# Changing a nanobody's side chains against Sulfitobacter SatD

The target is a SatD family protein from Sulfitobacter.

Target sequence: METWAIFTGDIVNSSAMSRGELSAAFDRLAEAAEIIAAWQDAPTRLTRFRGDGWQLSVRPTLTFRAAMVLRATVRRGAKTADTRIAIGIGPASLTGSDLADADGEALVASGHALDAMPRDRRLIAPNAPLALQCALPLADRLATGWTMRQAEVAYYMLAPDRPAQAALADSLGLTQQSVQGHVTAAGLDEVFEVCSLLESEEKLE

Starting nanobody, numbered sequentially along the chain: QLQLVESGGGLVQAGGSMRLSCAASRNIDDYTVGWHRQAPGKQRELVAKIIGPYGFYADSVKGRFTISRDNTKNTVYLQMNSLKVEDTAVYYCAARIFMSDEEYWGQGTQVTVSS

In silico complex, binder last:
Amino acid sequence: METWAIFTGDIVNSSAMSRGELSAAFDRLAEAAEIIAAWQDAPTRLTRFRGDGWQLSVRPTLTFRAAMVLRATVRRGAKTADTRIAIGIGPASLTGSDLADADGEALVASGHALDAMPRDRRLIAPNAPLALQCALPLADRLATGWTMRQAEVAYYMLAPDRPAQAALADSLGLTQQSVQGHVTAAGLDEVFEVCSLLESEEKLE
Amino acid sequence: QLQLVESGGGLVQAGGSMRLSCAASRNIDDYTVGWHRQAPGKQRELVAKIIGPYGFYADSVKGRFTISRDNTKNTVYLQMNSLKVEDTAVYYCAARIFMSDEEYWGQGTQVTVSS
Repeated sequence: METWAIFTGDIVNSSAMSRGELSAAFDRLAEAAEIIAAWQDAPTRLTRFRGDGWQLSVRPTLTFRAAMVLRATVRRGAKTADTRIAIGIGPASLTGSDLADADGEALVASGHALDAMPRDRRLIAPNAPLALQCALPLADRLATGWTMRQAEVAYYMLAPDRPAQAALADSLGLTQQSVQGHVTAAGLDEVFEVCSLLESEEKLE
Repeated sequence: QLQLVESGGGLVQAGGSMRLSCAASRNIDDYTVGWHRQAPGKQRELVAKIIGPYGFYADSVKGRFTISRDNTKNTVYLQMNSLKVEDTAVYYCAARIFMSDEEYWGQGTQVTVSS
């Protein structure tokens, strides 16, 4: 049984959103899930359940980057948009096109973590390796503070082979100086450093 | 259901540039769209794909080819620069609905790079 990171989440304040707003948030999640699938060379099996709930599967080495991309893609959609994400890492049997019939410790852990998530947190992974557990509280605070434009810049810049800032500026109708300002304010250089450290090929202790 | 029509192929000298277009019959916002190619006697291979704002490239074309999209025209482009004889192939556009195995293919367009 292979080890996976199972992400289980729900949309913040979904009961206050119109059906159109909620649908748009899920469209952004679907796009992000497809991008993550390409990065990891494996399907995410994004699954939606009970209105605003969702799950997907990520290779453990990409856990932090995927979490930040998923926060970014929801937060870039509207000023108050966000998602909670609870992560369980462990053995999982992933069969089929979605996670409805998936089984394993990672699924149980992620579901329990979401149920137990503190009100002031939106990103947790209680059974993750210590390095990830140390990074997530600070990254959570950072992502919660993103403006829509910062989240948009983060969404593009979190690619493993990041675009040049000048190219991103052109595509967004911004100056390069403005893009650098958003990168700095969103703390993205620090996020990139954490991604690099956590994605090391092997653990060293 | 979804129809894809490639255009822009033809003959070009090595070192030259060419731009391929893939026009879709409807909105493709929820699709992964890619370019594949098949040279004579070889298997079809992925050249580039685009998912939202992200382009992904085969190693053989990185730095020379750029994939882009214009969703207002339901069109995906492949800009091919610094063309080599080895790039000679039939180029196919393919699209897949997000989170699905359902895939649609165009008819292909010939690209010939002469030395």

All structures here are computed, and every effect on binding is an estimate that has not been tested by experiment.

## 1. Phe56→Met and Arg96→Thr

Together, Phe56→Met in CDR2 and Arg96→Thr in CDR3 are predicted to be very harmful. In the parent sequence, meaning the best design so far, Phe56 lies against target Ala38 and Trp39, and Arg96 forms a salt bridge with target Glu34. The mutant gives up both an aromatic ring and a positive charge, and it cannot be placed reliably on the target. Either loss could be responsible, and neither change is kept.

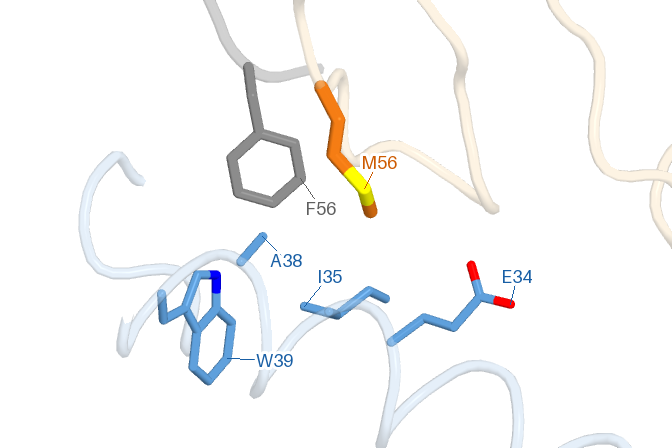
Phe56→Met beside target Glu34, Ile35, Ala38 and Trp39, with the old side chain gray, the new one orange and the target's residues blue. Each close-up shows one of several predicted models, with close polar atoms joined by dashes; the text counts only contacts that most of the models share.

## 2. Met99→Tyr

Met99→Tyr in CDR3 is expected to hurt badly. Met99 touches target Arg45 and Leu46, while its backbone hydrogen-bonds to target Glu34. Tyrosine could in principle make the same backbone bond, yet no dependable complex emerges. Its rigid ring may not fit where flexible methionine does, and Met99 stays.

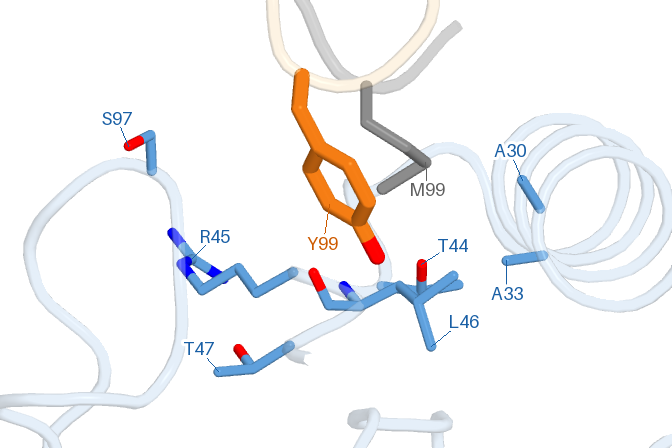
Met99→Tyr, overlaid on the parent's pose, near target Ala30, Ala33, Arg45 and Leu46.

## 3. Arg96→Lys

With Arg96→Lys, the nanobody is expected to be a much weaker binder. Lysine keeps the charge that pairs Arg96 with target Glu34, but the mutant's position on the target becomes uncertain. Charge alone therefore seems insufficient: arginine reaches farther, and its flat guanidinium group can donate several hydrogen bonds to a carboxylate. The parent sequence keeps Arg96.

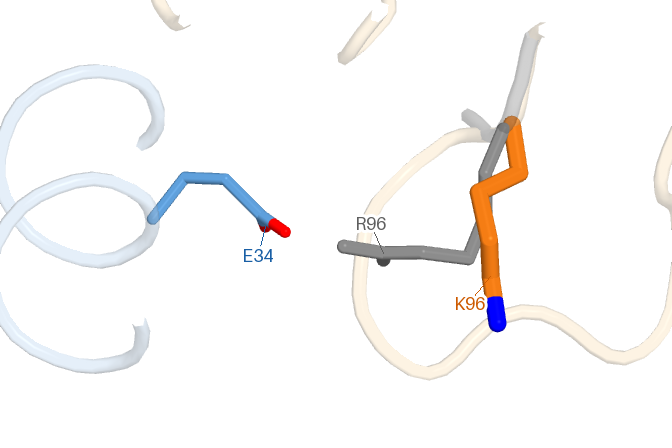
Arg96→Lys, overlaid on the parent's pose, with target Glu34.

## 4. Thr32→Val and Pro53→Ile

Thr32→Val in CDR1, combined with Pro53→Ile in CDR2, is predicted to strengthen binding. Thr32 hydrogen-bonds to target Glu34, whereas valine, similar in shape but without the hydroxyl, simply rests against it. Pro53 contacts target Tyr155 and Tyr156, and isoleucine keeps only Tyr156. Elsewhere, binder Met99 loses its contact with target Arg45.

These losses do not explain the gain. A better nonpolar fit or release from proline's backbone constraint might, but neither change can be credited alone. Both enter the parent sequence.

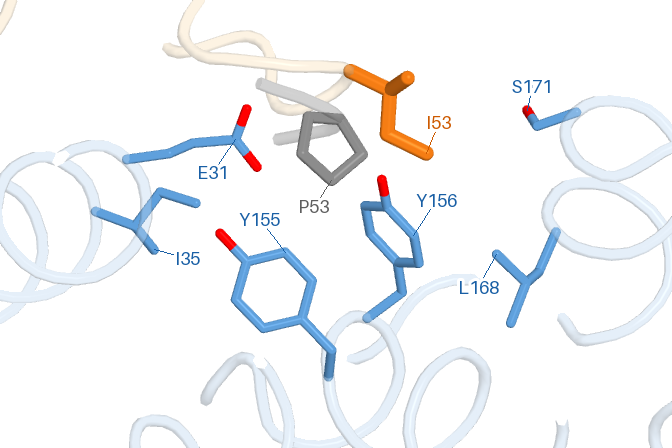
Pro53→Ile among target residues including Ile35, Tyr155, Tyr156 and Leu168.

## 5. Phe98→Arg

Phe98→Arg in CDR3 is predicted to weaken binding sharply. Phe98 lies across target Ala30, Glu31 and Glu34 on a helix, and the arginine mutant finds no convincing arrangement. Glutamates might seem to invite a positive charge, but their side chains also have nonpolar stems, which a flat ring probably covers better. Phe98 is retained.

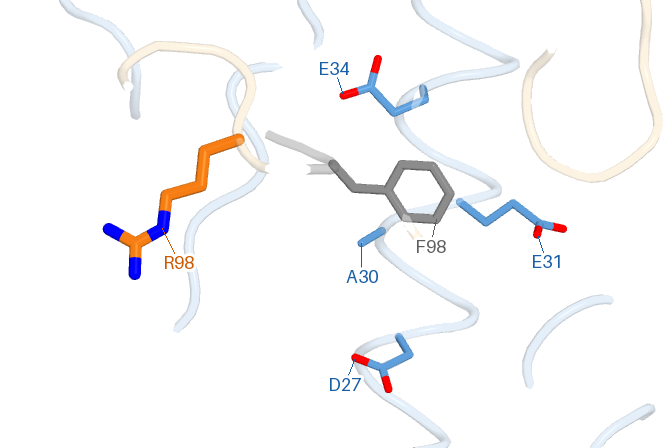
Phe98→Arg, overlaid on the parent's pose, with target Asp27, Ala30, Glu31 and Glu34.

## 6. Asp30→Lys

Asp30→Lys in CDR1 is expected to help greatly. Binder Asp30 holds a negative charge close to the equally negative target Asp27. Lysine instead lies against that aspartate and forms a salt bridge with it. Turning repulsion into attraction plausibly accounts for the size of the gain, and Lys30 is carried forward.

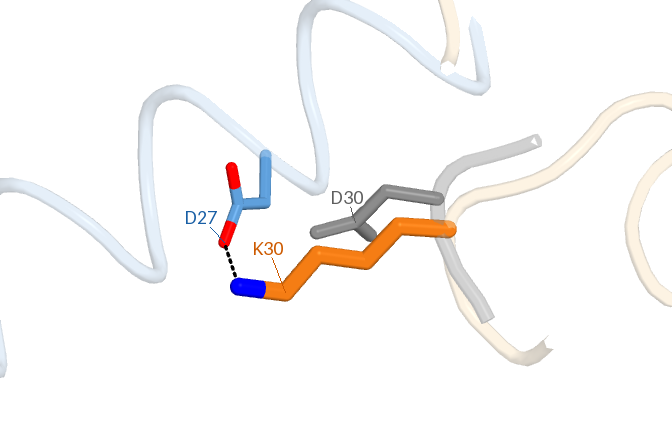
Asp30→Lys next to target Asp27.

## 7. Lys49→Pro and Ile51→Met

The CDR2 pair Lys49→Pro and Ile51→Met is predicted to be severely harmful. Lys49 only grazes target Ala38, while Ile51 sits against target Glu34 and Ile35. The mutant yields no trustworthy complex. Proline may distort the backbone leading into the loop, or methionine may fit less well than branched isoleucine, but the two effects cannot be separated. Both changes are dropped.

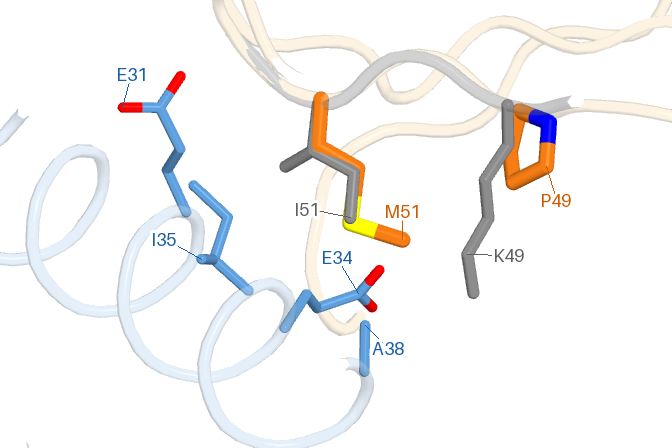
Ile51→Met and Lys49→Pro with target Glu31, Glu34, Ile35 and Ala38.

## 8. Phe56→Tyr

Phe56→Tyr is predicted to be harmless, with no clear benefit. Phenylalanine contacts target Ile35, Ala38 and Trp39 in the current parent, whereas tyrosine keeps only Ala38. Preserving an aromatic ring may be enough here, even as its contacts shift. The parent sequence keeps Phe56.

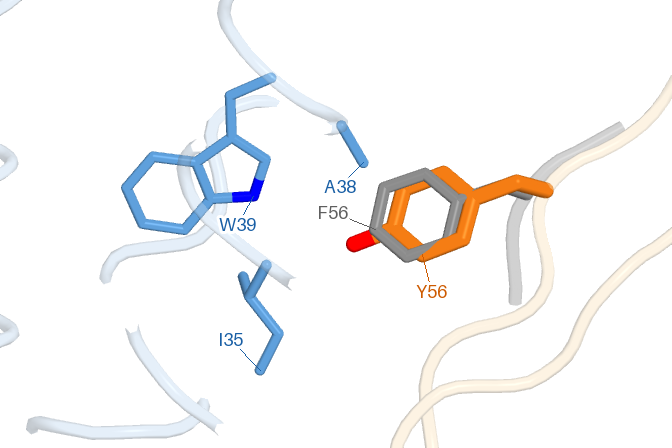
Phe56→Tyr beside target Ile35, Ala38 and Trp39.

## 9. Lys30→Arg

Lys30→Arg is expected to leave binding about the same. Arginine reproduces both the close contact and the salt bridge that lysine makes with target Asp27. Unlike binder position 96, this site appears to accept either form of positive charge. Lys30 remains.

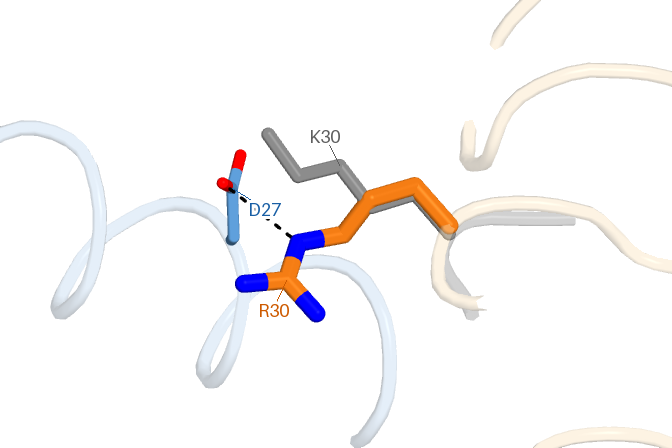
Lys30→Arg next to target Asp27.

## 10. Ile53→Thr

The Ile53→Thr mutant is expected to be a weaker binder. Isoleucine rests against target Tyr156, which the smaller, more polar threonine hardly reaches. Binder Met99 also loses a contact it has in the parent with target Ala30. Reduced nonpolar contact is a likely cause, and Ile53 stays.

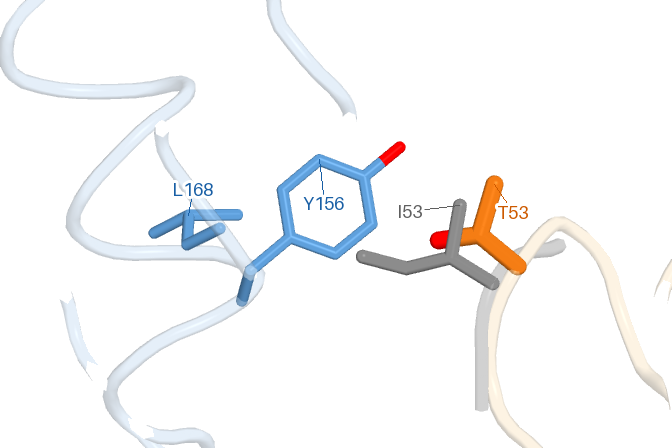
Ile53→Thr with target Tyr156 and Leu168.

## 11. Arg96→Lys and Phe98→Val

Combining Arg96→Lys with Phe98→Val is predicted to weaken binding greatly. The changes affect both CDR3's salt bridge to target Glu34 and its aromatic cover over target Ala30, Glu31 and Glu34, and no reliable binding mode remains. Arg96→Lys alone is already very damaging in mutant 3, so this result says little about valine. Neither change is adopted.

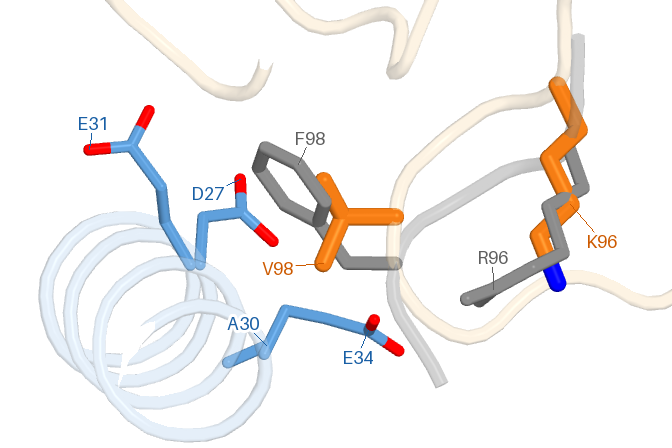
Phe98→Val and Arg96→Lys with target Asp27, Ala30, Glu31 and Glu34.

## 12. Tyr54→Thr

Tyr54→Thr in CDR2 is predicted to be helpful. Tyr54 contacts target Ile35, Tyr155, Tyr156 and Ala159 and hydrogen-bonds to the backbone of Tyr155. Threonine merely brushes Ile35 and Tyr156, and binder Met99 loses its contact with target Ala30.

The contacts do not account for the improvement, although a smaller residue might let the loop settle with less strain. A side chain that touches a lot is evidently not always the favored one. Thr54 joins the parent sequence.

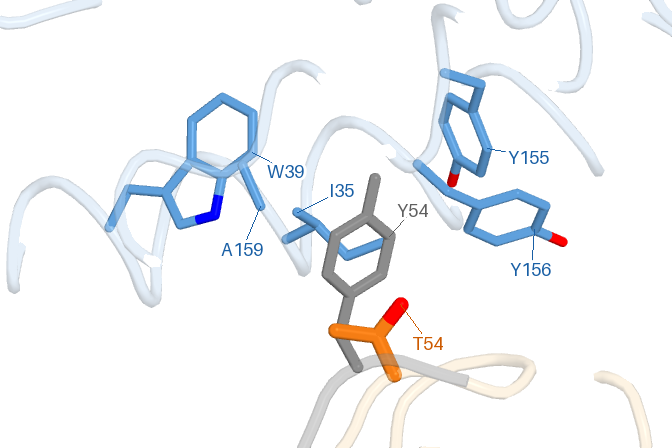
Tyr54→Thr among target Ile35, Trp39, Tyr155, Tyr156 and Ala159.

## 13. Gly52→Met and Phe56→Arg

A mutant carrying Gly52→Met and Phe56→Arg, both in CDR2, is expected to be a far weaker binder. Gly52 makes only glancing contact with target Glu31, and Phe56 covers target Ile35, Ala38 and Trp39. The mutant has no credible placement. Methionine may crowd a turn that suits glycine, or arginine's charge may be unwelcome on the nonpolar patch. The parent sequence is unchanged.

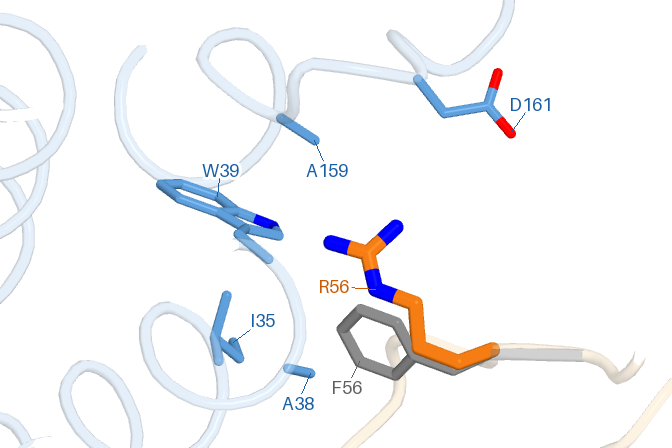
Phe56→Arg, overlaid on the parent's pose, near target Ile35, Ala38, Trp39, Ala159 and Asp161.

## 14. Ile53→Tyr

Ile53→Tyr is expected to hurt. Tyrosine keeps the contact with target Tyr156 and adds one with Ser171, but binder Met99 loses touch with target Ala33. The larger ring may shift the nanobody enough to loosen the fit of CDR3. Ile53 is kept.

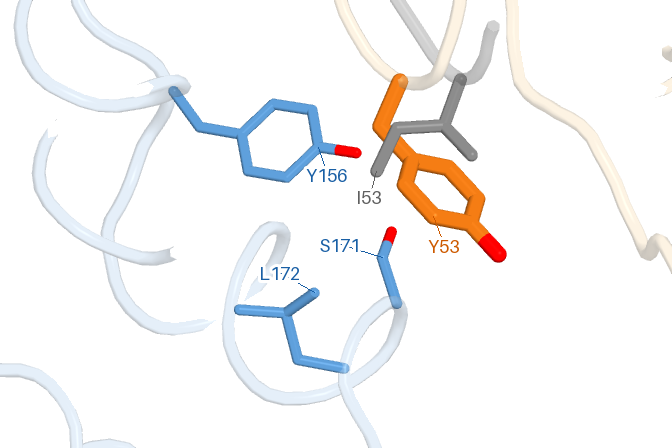
Ile53→Tyr with target Tyr156, Ser171 and Leu172.

## 15. Ile53→Phe

Ile53→Phe is predicted to be very harmful. Where isoleucine lies against target Tyr156, phenylalanine leaves the whole complex poorly defined. As with tyrosine, a ring may be too bulky here, though the contacts cannot show why phenylalanine fares worse. The parent sequence again keeps Ile53.

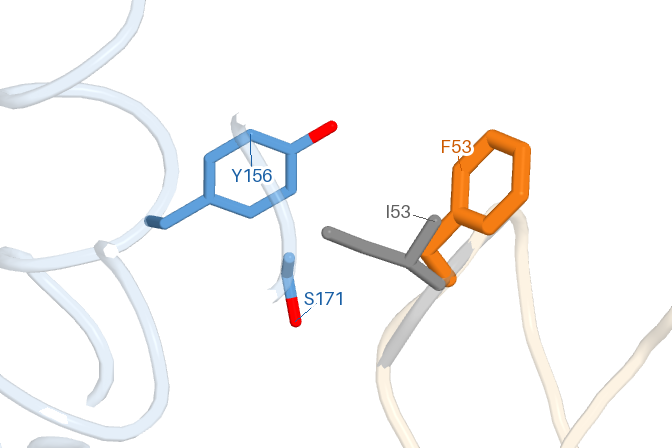
Ile53→Phe, overlaid on the parent's pose, with target Tyr156 and Ser171.

## 16. Ile97→His

Ile97→His in CDR3 is predicted to be neutral. Both side chains only skim target Glu34. Although it lies between binder Arg96 and Phe98, this position seems to contribute little directly, perhaps because neighboring side chains often point in different directions. Ile97 stays.

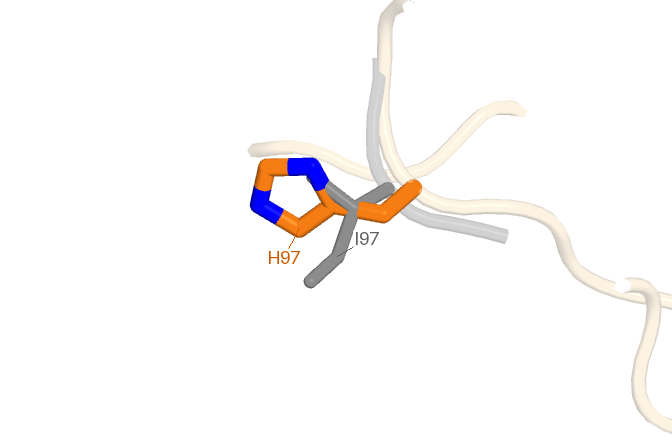
Ile97→His, with no target residue near enough to be drawn.

## 17. Ile53→Asp and Phe56→Tyr

Ile53→Asp together with Phe56→Tyr is expected to hurt severely. In the parent, Ile53 meets target Tyr156 and Phe56 meets target Ile35, Ala38 and Trp39, but the mutant cannot be positioned with confidence. Aspartate is the likelier cause, since it puts a charge at a nonpolar contact. However, Phe56→Tyr is tested alone only with Tyr54 still present, so it may contribute too. Neither change is kept.

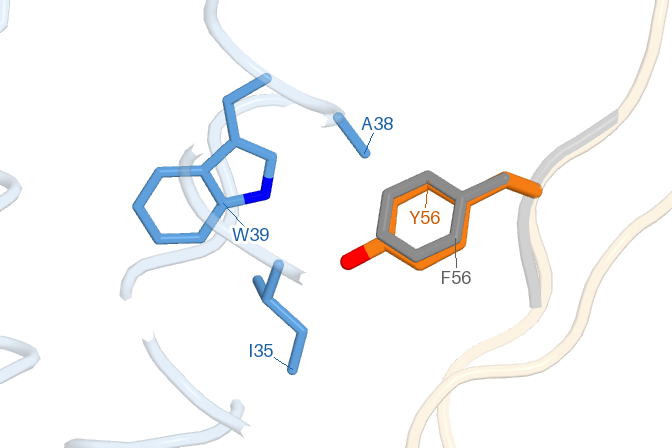
Phe56→Tyr, overlaid on the parent's pose, beside target Ile35, Ala38 and Trp39.

## What this target wants from a binder

The best design is mutant 12, which carries Asp30→Lys, Thr32→Val, Pro53→Ile and Tyr54→Thr. It is expected to be a much stronger binder than the starting nanobody, and its interface is modeled with confidence.

Final sequence: QLQLVESGGGLVQAGGSMRLSCAASRNIDKYVVGWHRQAPGKQRELVAKIIGITGFYADSVKGRFTISRDNTKNTVYLQMNSLKVEDTAVYYCAARIFMSDEEYWGQGTQVTVSS

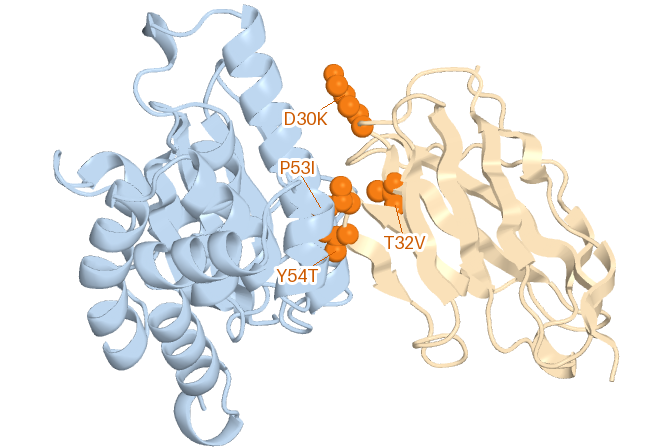
The whole final complex, with the target pale blue, the binder pale orange and the side chains that differ from the start as orange spheres.

The predictions favor a binder that follows the target's helical surface from Asp27 to Trp39 and reaches across to Tyr156. Two positive charges suit the acidic part of this surface. Binder position 30 takes lysine or arginine opposite target Asp27, while position 96 favors arginine over lysine opposite target Glu34.

The other favored side chains are largely nonpolar. In CDR3, Phe98 covers target Ala30, Glu31 and Glu34, and flexible Met99 meets target Ala33, Glu34 and Leu46. In CDR2, position 56 suits an aromatic ring near target Ala38, and position 53 a medium-sized aliphatic residue against target Tyr156. Binder Val32 and Ile51 complete the contact around target Glu34, though neither is tested alone. At binder position 54, small threonine is preferred to tyrosine.

The predictions argue against a negative charge at binder position 30, polar or aromatic residues at 53, and tyrosine at 99. They also disfavor arginine at 98, where a nonpolar ring does better even though the neighboring target residues are acidic.